Side-chain swaps in a minibinder against a DUF5405 family protein

The target was a DUF5405 family protein, with this sequence: MSIRIEIGERYVVTSDSFQFILHEKKRAESGKNAGQEWLAVVGYYPKLSQLVSGLMHHDILTGSAKSFADLNAQVEQLSKRCSEAFGSYGR

The starting minibinder was: QNPYQVMAEVFKKNMDIWKKGLKKMQKKVLAKNEKAGREGIPPDVVTREELEKGLAELIAEVADEFDKALEEVYKEAAEEAAEEAANQ

In silico complex, binder last:
């Protein structure tokens, strides 16, 4: 079973035979390759729980939250994006 | 049983666990700041160091609770599939 689920504009989840693969969309901002996109691997997770935690961990640490209000808003937004992504595939 | 519906349900449970975990982390940080007598810092502010440490602890707690919830979801799905097969 293979999957490809886009979560918002930043993340893509795929799978191989036995694990989930979290990718982050990267984009060249300048130079001769400006505007080109590629997927950078964030992590490999054998369990869905580890995937979700890895996604949260990466998004929070690479974000700019400086307060718990910022963190809660960030988590809520990410939750919404995930719900849209998985809900779309479940229809 | 749609595998994506199972994933969505499990994901929703994990998000609830995460939200509760963030509240616990906030309480620990506020208690630490009060104990250290730090003044002039808004009570809601978190340092990157505190965030990294708290997230590592939270991930361990969330993983345990999530694995249990996932097992229950798979158990119910397997029982439902067996009932459908018996009705064929």
């Amino acid at each position: 079973m293979s999957i490809r689920i886009e979560i918002g504009e930043r993340y893509v989840v795929t799978s191989d035979s036995f694990q989930f693969i979290l990718h982050e969309k990267k984009r060249a901002e300048s130079g001769k390759n400006a505007g080109q996109e590629w997927l950078a691997v964030v992590g490999y997770y054998p369990k869905l729980s580890q995937l979700v935690s890895g996604l949260m961990h990466h998004d929070i640490l690479t974000g700019s939250a400086k307060s718990f209000a910022d963190l809660n808003a960030q988590v809520e937004q990410l939750s919404k994006r995930c719900s849209e992504a998985f809900g779309s595939y479940g229809r | 049983q749609n595998p994506y519906q199972v994933m969505a349900e499990v994901f929703k449970k994990n998000m609830d666990i995460w939200k509760k975990g963030l509240k616990k982390m906030q309480k620990k940080v506020l208690a630490k700041n009060e104990k250290a007598g730090r003044e002039g810092i808004p009570p809601d502010v978190v340092t990157r160091e505190e965030l990294e440490k708290g997230l590592a602890e939270l991930i361990a707690e969330v993983a345990d609770e999530f694995d249990k919830a996932l097992e229950e979801v798979y158990k119910e799905a397997a029982e439902e599939a067996a009932e459908e097969a018996a009705n064929q």

Every gain, loss and lack of change described here, like every structure, was estimated by computation rather than measured.

The first variant was D44V. Binder Asp44 sat in a loop against target Phe68, pairing backbones with it and also hydrogen bonding to the main chain of target Phe68 and Ala69. Predicted binding was reduced relative to the starting design, which remained the reference, meaning the best design so far. The variant could not be placed reliably on the target. Phe68 and Ala69 begin a target helix, where exposed backbone amides suit a carboxylate, so valine may have removed a helix cap.

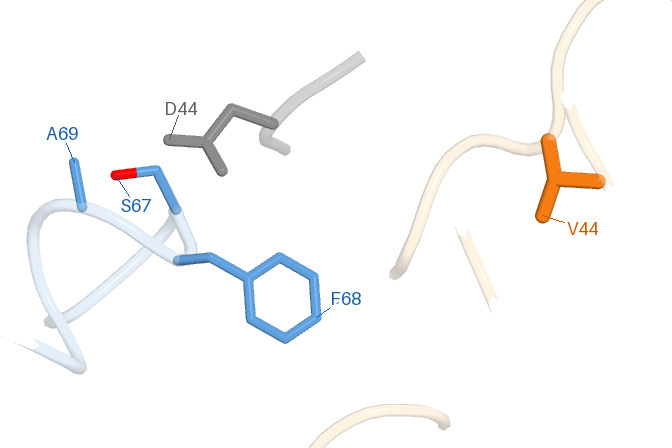
D44V laid onto the earlier design's pose, with the old side chain in gray, the new one in orange, and target Ser67, Phe68 and Ala69 in blue. These views use one predicted model apiece and draw its polar contacts as dashes; the text follows the consensus of the predictions, so the two can differ.

Q88E changed the binder's C-terminal residue, which had no persistent contact with the target. Predicted binding was essentially unchanged. Glu88 also stayed clear, although binder Met7 picked up target Ile3. The added charge was probably too remote to matter, and the swap was not kept.

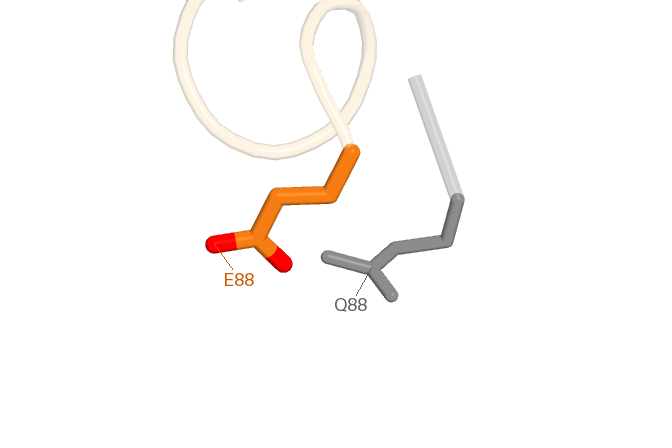
Q88E, with the old binder laid onto the new pose and no target residue near enough to draw.

N14I replaced a polar residue in the binder's first helix that rested against target Val52. The modelled interface was about as good as before, so the reference stood. Ile14 still met Val52, while small gains and losses appeared elsewhere, including the loss of binder Asp44's side-chain hold on target Phe68. Extra hydrophobicity here apparently added little.

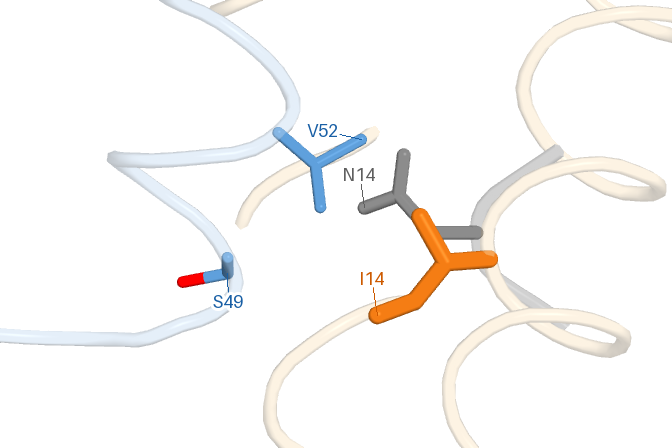
N14I beside target Ser49 and Val52.

K19D+I59Q altered both binder helices. Lys19, in the first, formed a salt bridge with target Glu76, and Ile59, in the second, lay against target Ser53 and His57. The modelled interface deteriorated, and no dependable binding geometry emerged. Aspartate would put a negative charge near Glu76, and glutamine would make a packing position polar. Either could have been responsible, since neither was tried alone.

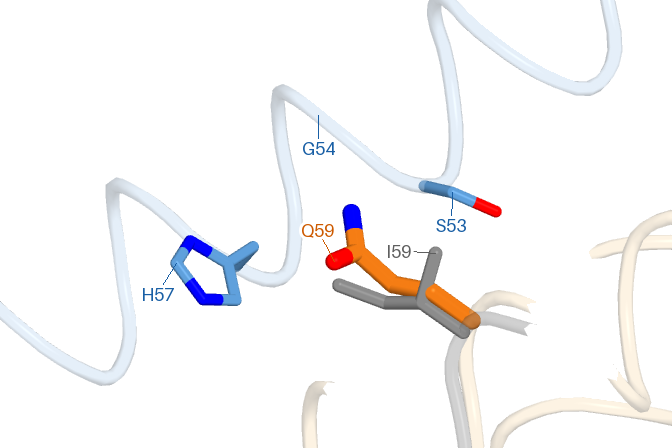
I59Q with target Ser53, Gly54 and His57.

Q26D shortened a first-helix side chain that, along with binder Met25 and Val29, cradled target Phe68. Predicted binding was reduced. The placement was too uncertain to show new contacts, but aspartate is short, charged and a poor helix former, all plausible drawbacks beside an aromatic ring.

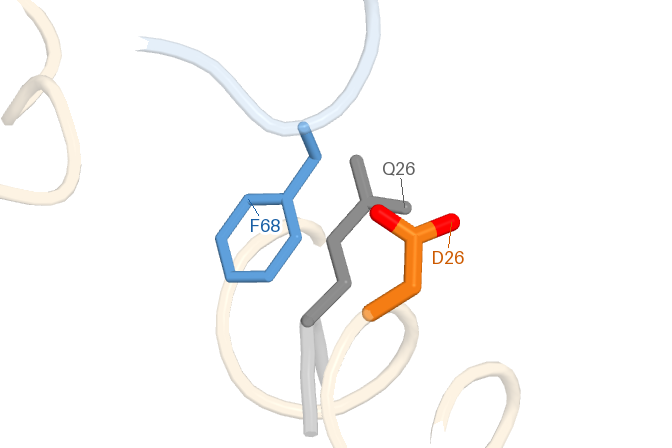
Q26D laid onto the earlier design's pose, next to target Phe68.

D44H+D67Q removed two binder carboxylates: Asp44, at the backbone of target Phe68 and Ala69, and second-helix Asp67, which formed a salt bridge with target Lys47. The pair reduced predicted binding and left the binder's position unresolved. Losing either the proposed cap or the charge pair could explain this, and the variant did not separate them.

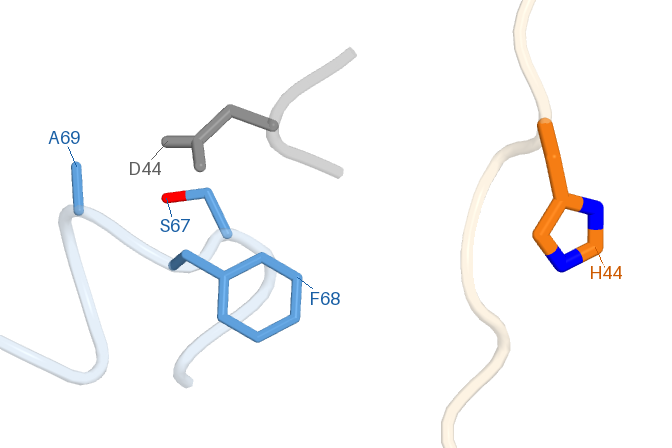
D44H on the earlier design's pose, with target Ser67, Phe68 and Ala69.

D44S+A63M put a small hydroxyl side chain at the same loop site by target Phe68 and enlarged binder Ala63, a second-helix residue with no regular target partner. The modelled interface deteriorated, with no trustworthy arrangement to inspect. Serine can cap helices but lacks aspartate's charge and reach, which may have mattered, although a cost from Met63 could not be excluded.

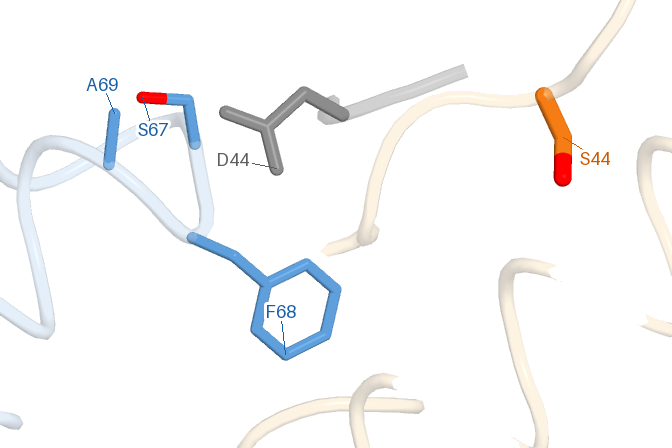
D44S superimposed on the earlier design's pose, near target Ser67, Phe68 and Ala69.

D44H was then made alone, changing only the binder residue bonded to the backbone of target Phe68 and Ala69. Predicted binding was reduced, and the docking was again uncertain. Histidine was therefore unfavorable even without D67Q, perhaps because a bulky, mostly neutral ring fits the start of a helix less well than a compact anion.

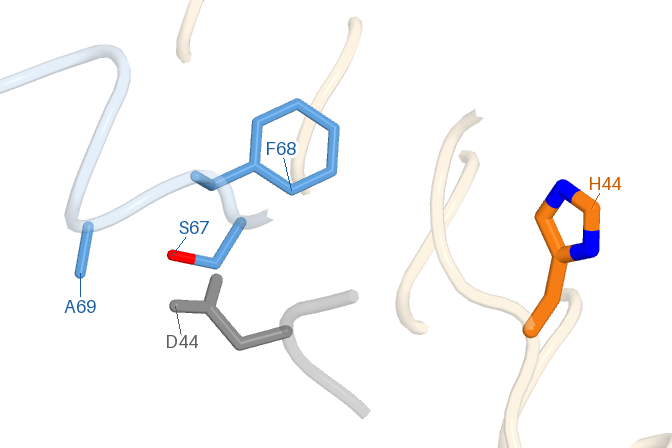
The single swap D44H on the earlier design's pose, with target Ser67, Phe68 and Ala69.

N2S trimmed a residue in the binder's N-terminal loop that only grazed target Gly90. It left predicted binding about the same and was not carried forward. Ser2 had no lasting target contact, and binder Tyr4 lost target Ile3, suggesting that this edge of the interface tolerated small changes.

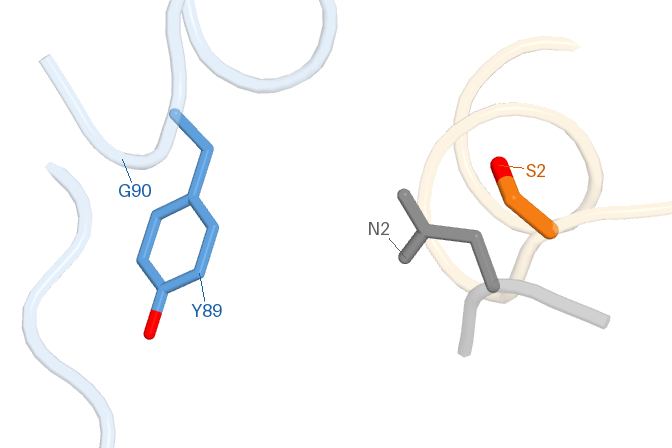
N2S near target Tyr89 and Gly90.

R48P came near the start of the binder's second helix, where Arg48 leaned on target Leu61 and hydrogen bonded to its backbone. Predicted binding was roughly unchanged, and arginine stayed. Pro48 did not engage the target, but binder Leu51 reached Leu61, possibly compensating, and proline is often tolerated in a helix's first turn. Binder Asp44 also lost its side-chain contacts with target Phe68 and Ala69 at no net cost, so capping may be only part of the reason aspartate was preferred there.

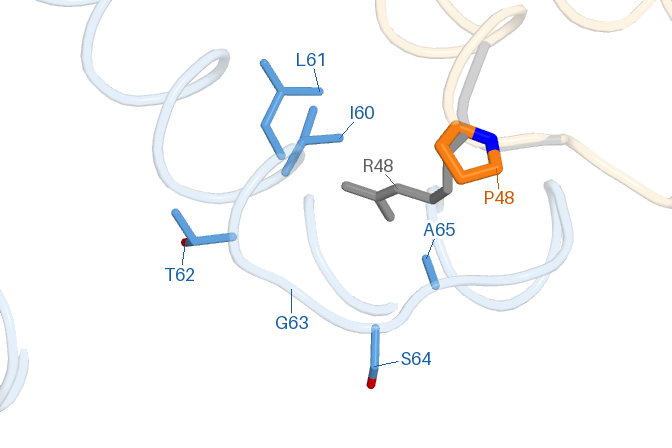
R48P alongside the target stretch from Ile60 to Ala65.

F11M+M15F exchanged two side chains a turn apart in the binder's first helix. Phe11 had touched target Val52, Cys82 and Phe86, and Met15 had touched target Met56 and Ser79. The modelled interface improved, and this variant became the reference. Met11 kept that position's partners and added target Leu48, while Phe15 kept its own and added target Val52, Leu78 and Cys82. Binder Asn14 also gained target Ser49, and binder Leu22 gained target Leu71. The ring probably filled the groove between the target helices better from position 15, with flexible methionine adapting beside it, but the gain belonged to the pair.

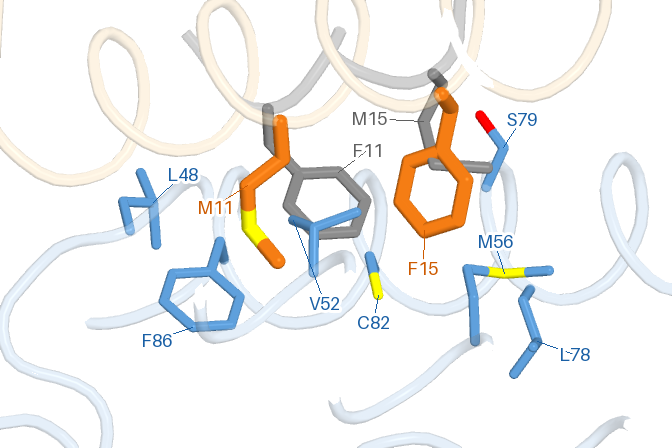
F11M+M15F among target Leu48, Val52, Met56, Leu78, Ser79, Cys82 and Phe86.

D44V was repeated on this new reference, where binder Asp44 still bonded to the backbone of target Phe68 and Ala69. Predicted binding was reduced. This time the complex could be interpreted: Val44 had no stable target contact, and binder Val46 lost both its backbone hydrogen bond with target Lys66 and its contact with target Ser67. Aspartate thus seemed to help seat the surrounding binder loop.

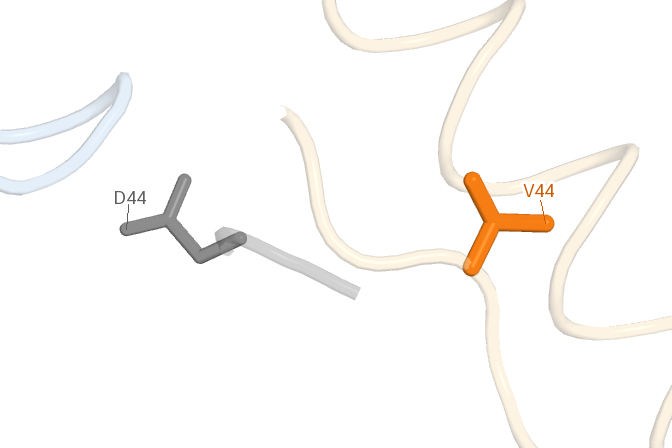
D44V, with the old binder laid onto the new pose and no target residue within drawing distance.

W18L shrank a first-helix residue that lay against target Ser53 and Met56 and hydrogen bonded to Ser53. Predicted binding was improved, and the swap joined F11M+M15F in the reference. Leu18 touched only Met56, and binder Phe15 lost its contact with that residue, so the contacts did not explain the gain. One possibility is that tryptophan had been too bulky for the helix to settle comfortably.

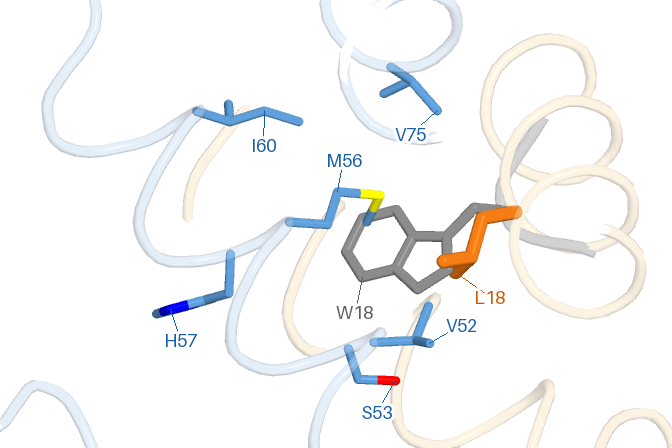
W18L with target Val52, Ser53, Met56, His57, Ile60 and Val75.

K12F+E52Q changed two charged binder residues at the rim. First-helix Lys12 brushed target Ser79 and Ser83, and second-helix Glu52 just reached target Leu61. The modelled interface deteriorated sharply. Phe12 and Gln52 remained marginal, while binder Gln5 lost target Gly87 and binder Arg48 lost a hydrogen bond to the backbone of target Ala65. These modest shifts hardly accounted for so large a drop. An exposed ring or disturbed electrostatics might have contributed, but neither swap was isolated.

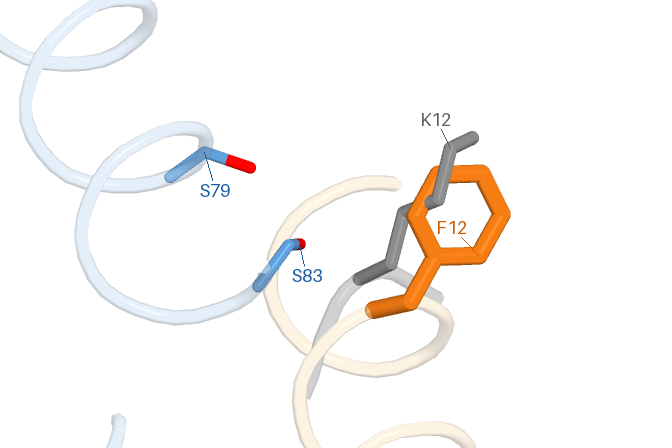
K12F beside target Ser79 and Ser83.

F15Y added a hydroxyl to the binder ring nestled among target Val52, Val75, Leu78, Ser79 and Cys82. Predicted binding was greatly reduced. Tyr15 lay against target Val75, Glu76 and Ser79, giving up Val52, Leu78 and Cys82, and binder Lys19 lost its contact with Val75 and its salt bridge with Glu76. Most likely the largely nonpolar pocket could not accommodate the hydroxyl, so the ring shifted and disturbed the neighboring charge pair.

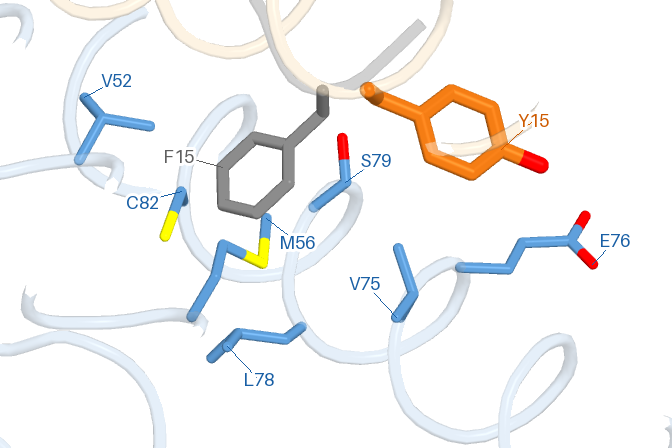
F15Y among target Val52, Met56, Val75, Glu76, Leu78, Ser79 and Cys82.

M11F+F15L returned a ring to binder position 11, where methionine touched target Leu48, Val52, Cys82 and Phe86, and put leucine in place of the ring that reached target Leu78. The modelled interface deteriorated. Phe11 held those partners and added target Leu51, but Leu15 met only target Met56 and Ser79, as the original methionine had. Although two swaps were involved, this fitted the idea that phenylalanine at 15 filled space that methionine, leucine and tyrosine left open.

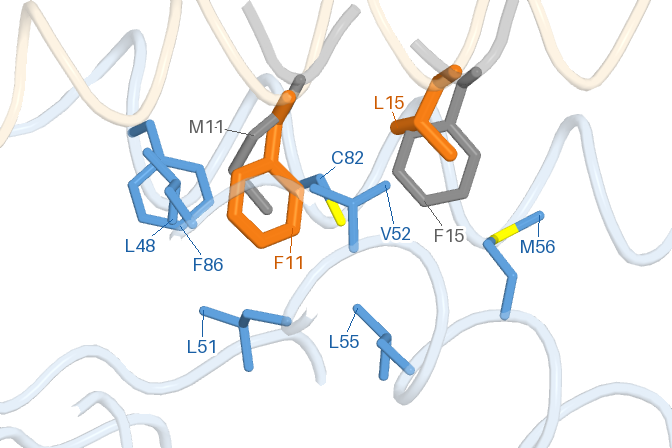
M11F+F15L with target Leu48, Leu51, Val52, Leu55, Met56, Cys82 and Phe86.

M25I introduced a beta-branched side chain where the binder's first helix met target Phe68. This reduced predicted binding. Ile25 still touched Phe68, while binder Val46 lost target Ser67 and binder Arg48 gained packing with target Leu61. The contacts gave no clear cause, though the longer, more flexible methionine may have wrapped the ring better.

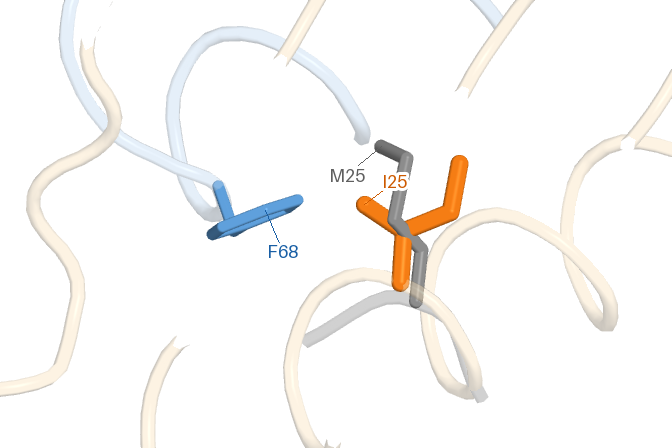
M25I next to target Phe68.

F66L replaced a second-helix ring that rested on target Ser49. Predicted binding was greatly improved, making this variant the reference. Leu66 only skimmed target Ser49 and Ser53, but other residues along the helix gained: binder Asp67 hydrogen bonded to target Ser49, binder Leu70 reached target Leu48, and binder Leu55 met target His57. The phenylalanine may have acted as a wedge, keeping the second helix from lying flush.

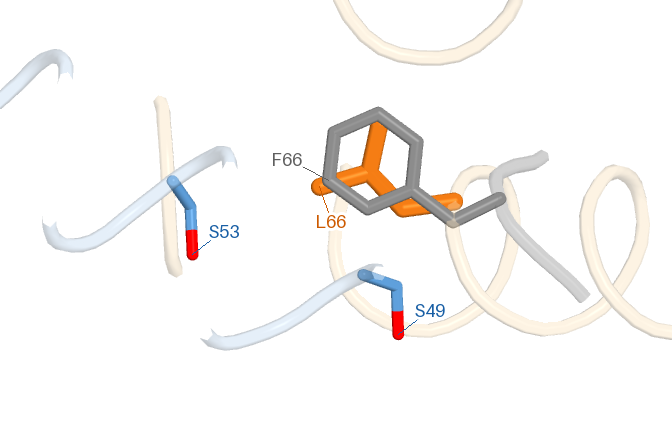
F66L beside target Ser49 and Ser53.

The best design overall carried F11M+M15F+W18L+F66L, and its predicted binding was greatly improved over the start, with a confidently modelled interface. Its sequence was: QNPYQVMAEVMKKNFDILKKGLKKMQKKVLAKNEKAGREGIPPDVVTREELEKGLAELIAEVADELDKALEEVYKEAAEEAAEEAANQ

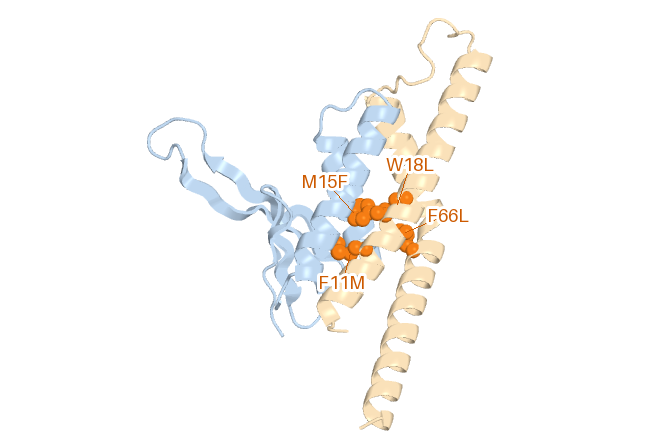
The whole final complex, with the target in pale blue, the binder in pale orange and the side chains that differ from the start as orange spheres.

Against this target, the predictions favored a first helix with well-fitted hydrophobic side chains. Binder Phe15 occupied the pocket formed by target Val52, Val75, Leu78, Ser79 and Cys82, with flexible binder Met11 beside it covering target Leu48 and Phe86. Tyrosine at 15 was strongly disfavored, and moving the ring to 11 was also less favorable. At binder positions 18 and 66, facing the target helix that bears Ser49, Ser53 and Met56, leucine was preferred to the original aromatics even though it made less direct contact.

Around target Phe68, the predictions favored keeping binder Met25 and Gln26, along with Asp44 in the loop whose Val46 paired with the backbone of target Lys66. Every variant lacking that aspartate had reduced predicted binding. The best model also retained salt bridges from binder Lys19 to target Glu76 and from binder Asp67 to target Lys47, plus a nonpolar second-helix face of Leu51, Leu55, Ile59 and Leu70, although none of these was swapped alone. The swaps tried at binder positions 2, 14, 48 and 88 made little difference, whereas K12F+E52Q was a combination to avoid despite its light contact. Overall, the predictions favored an unsubstituted ring in the central pocket, moderate bulk around it, and preserved charges at the loop anchor and salt bridges.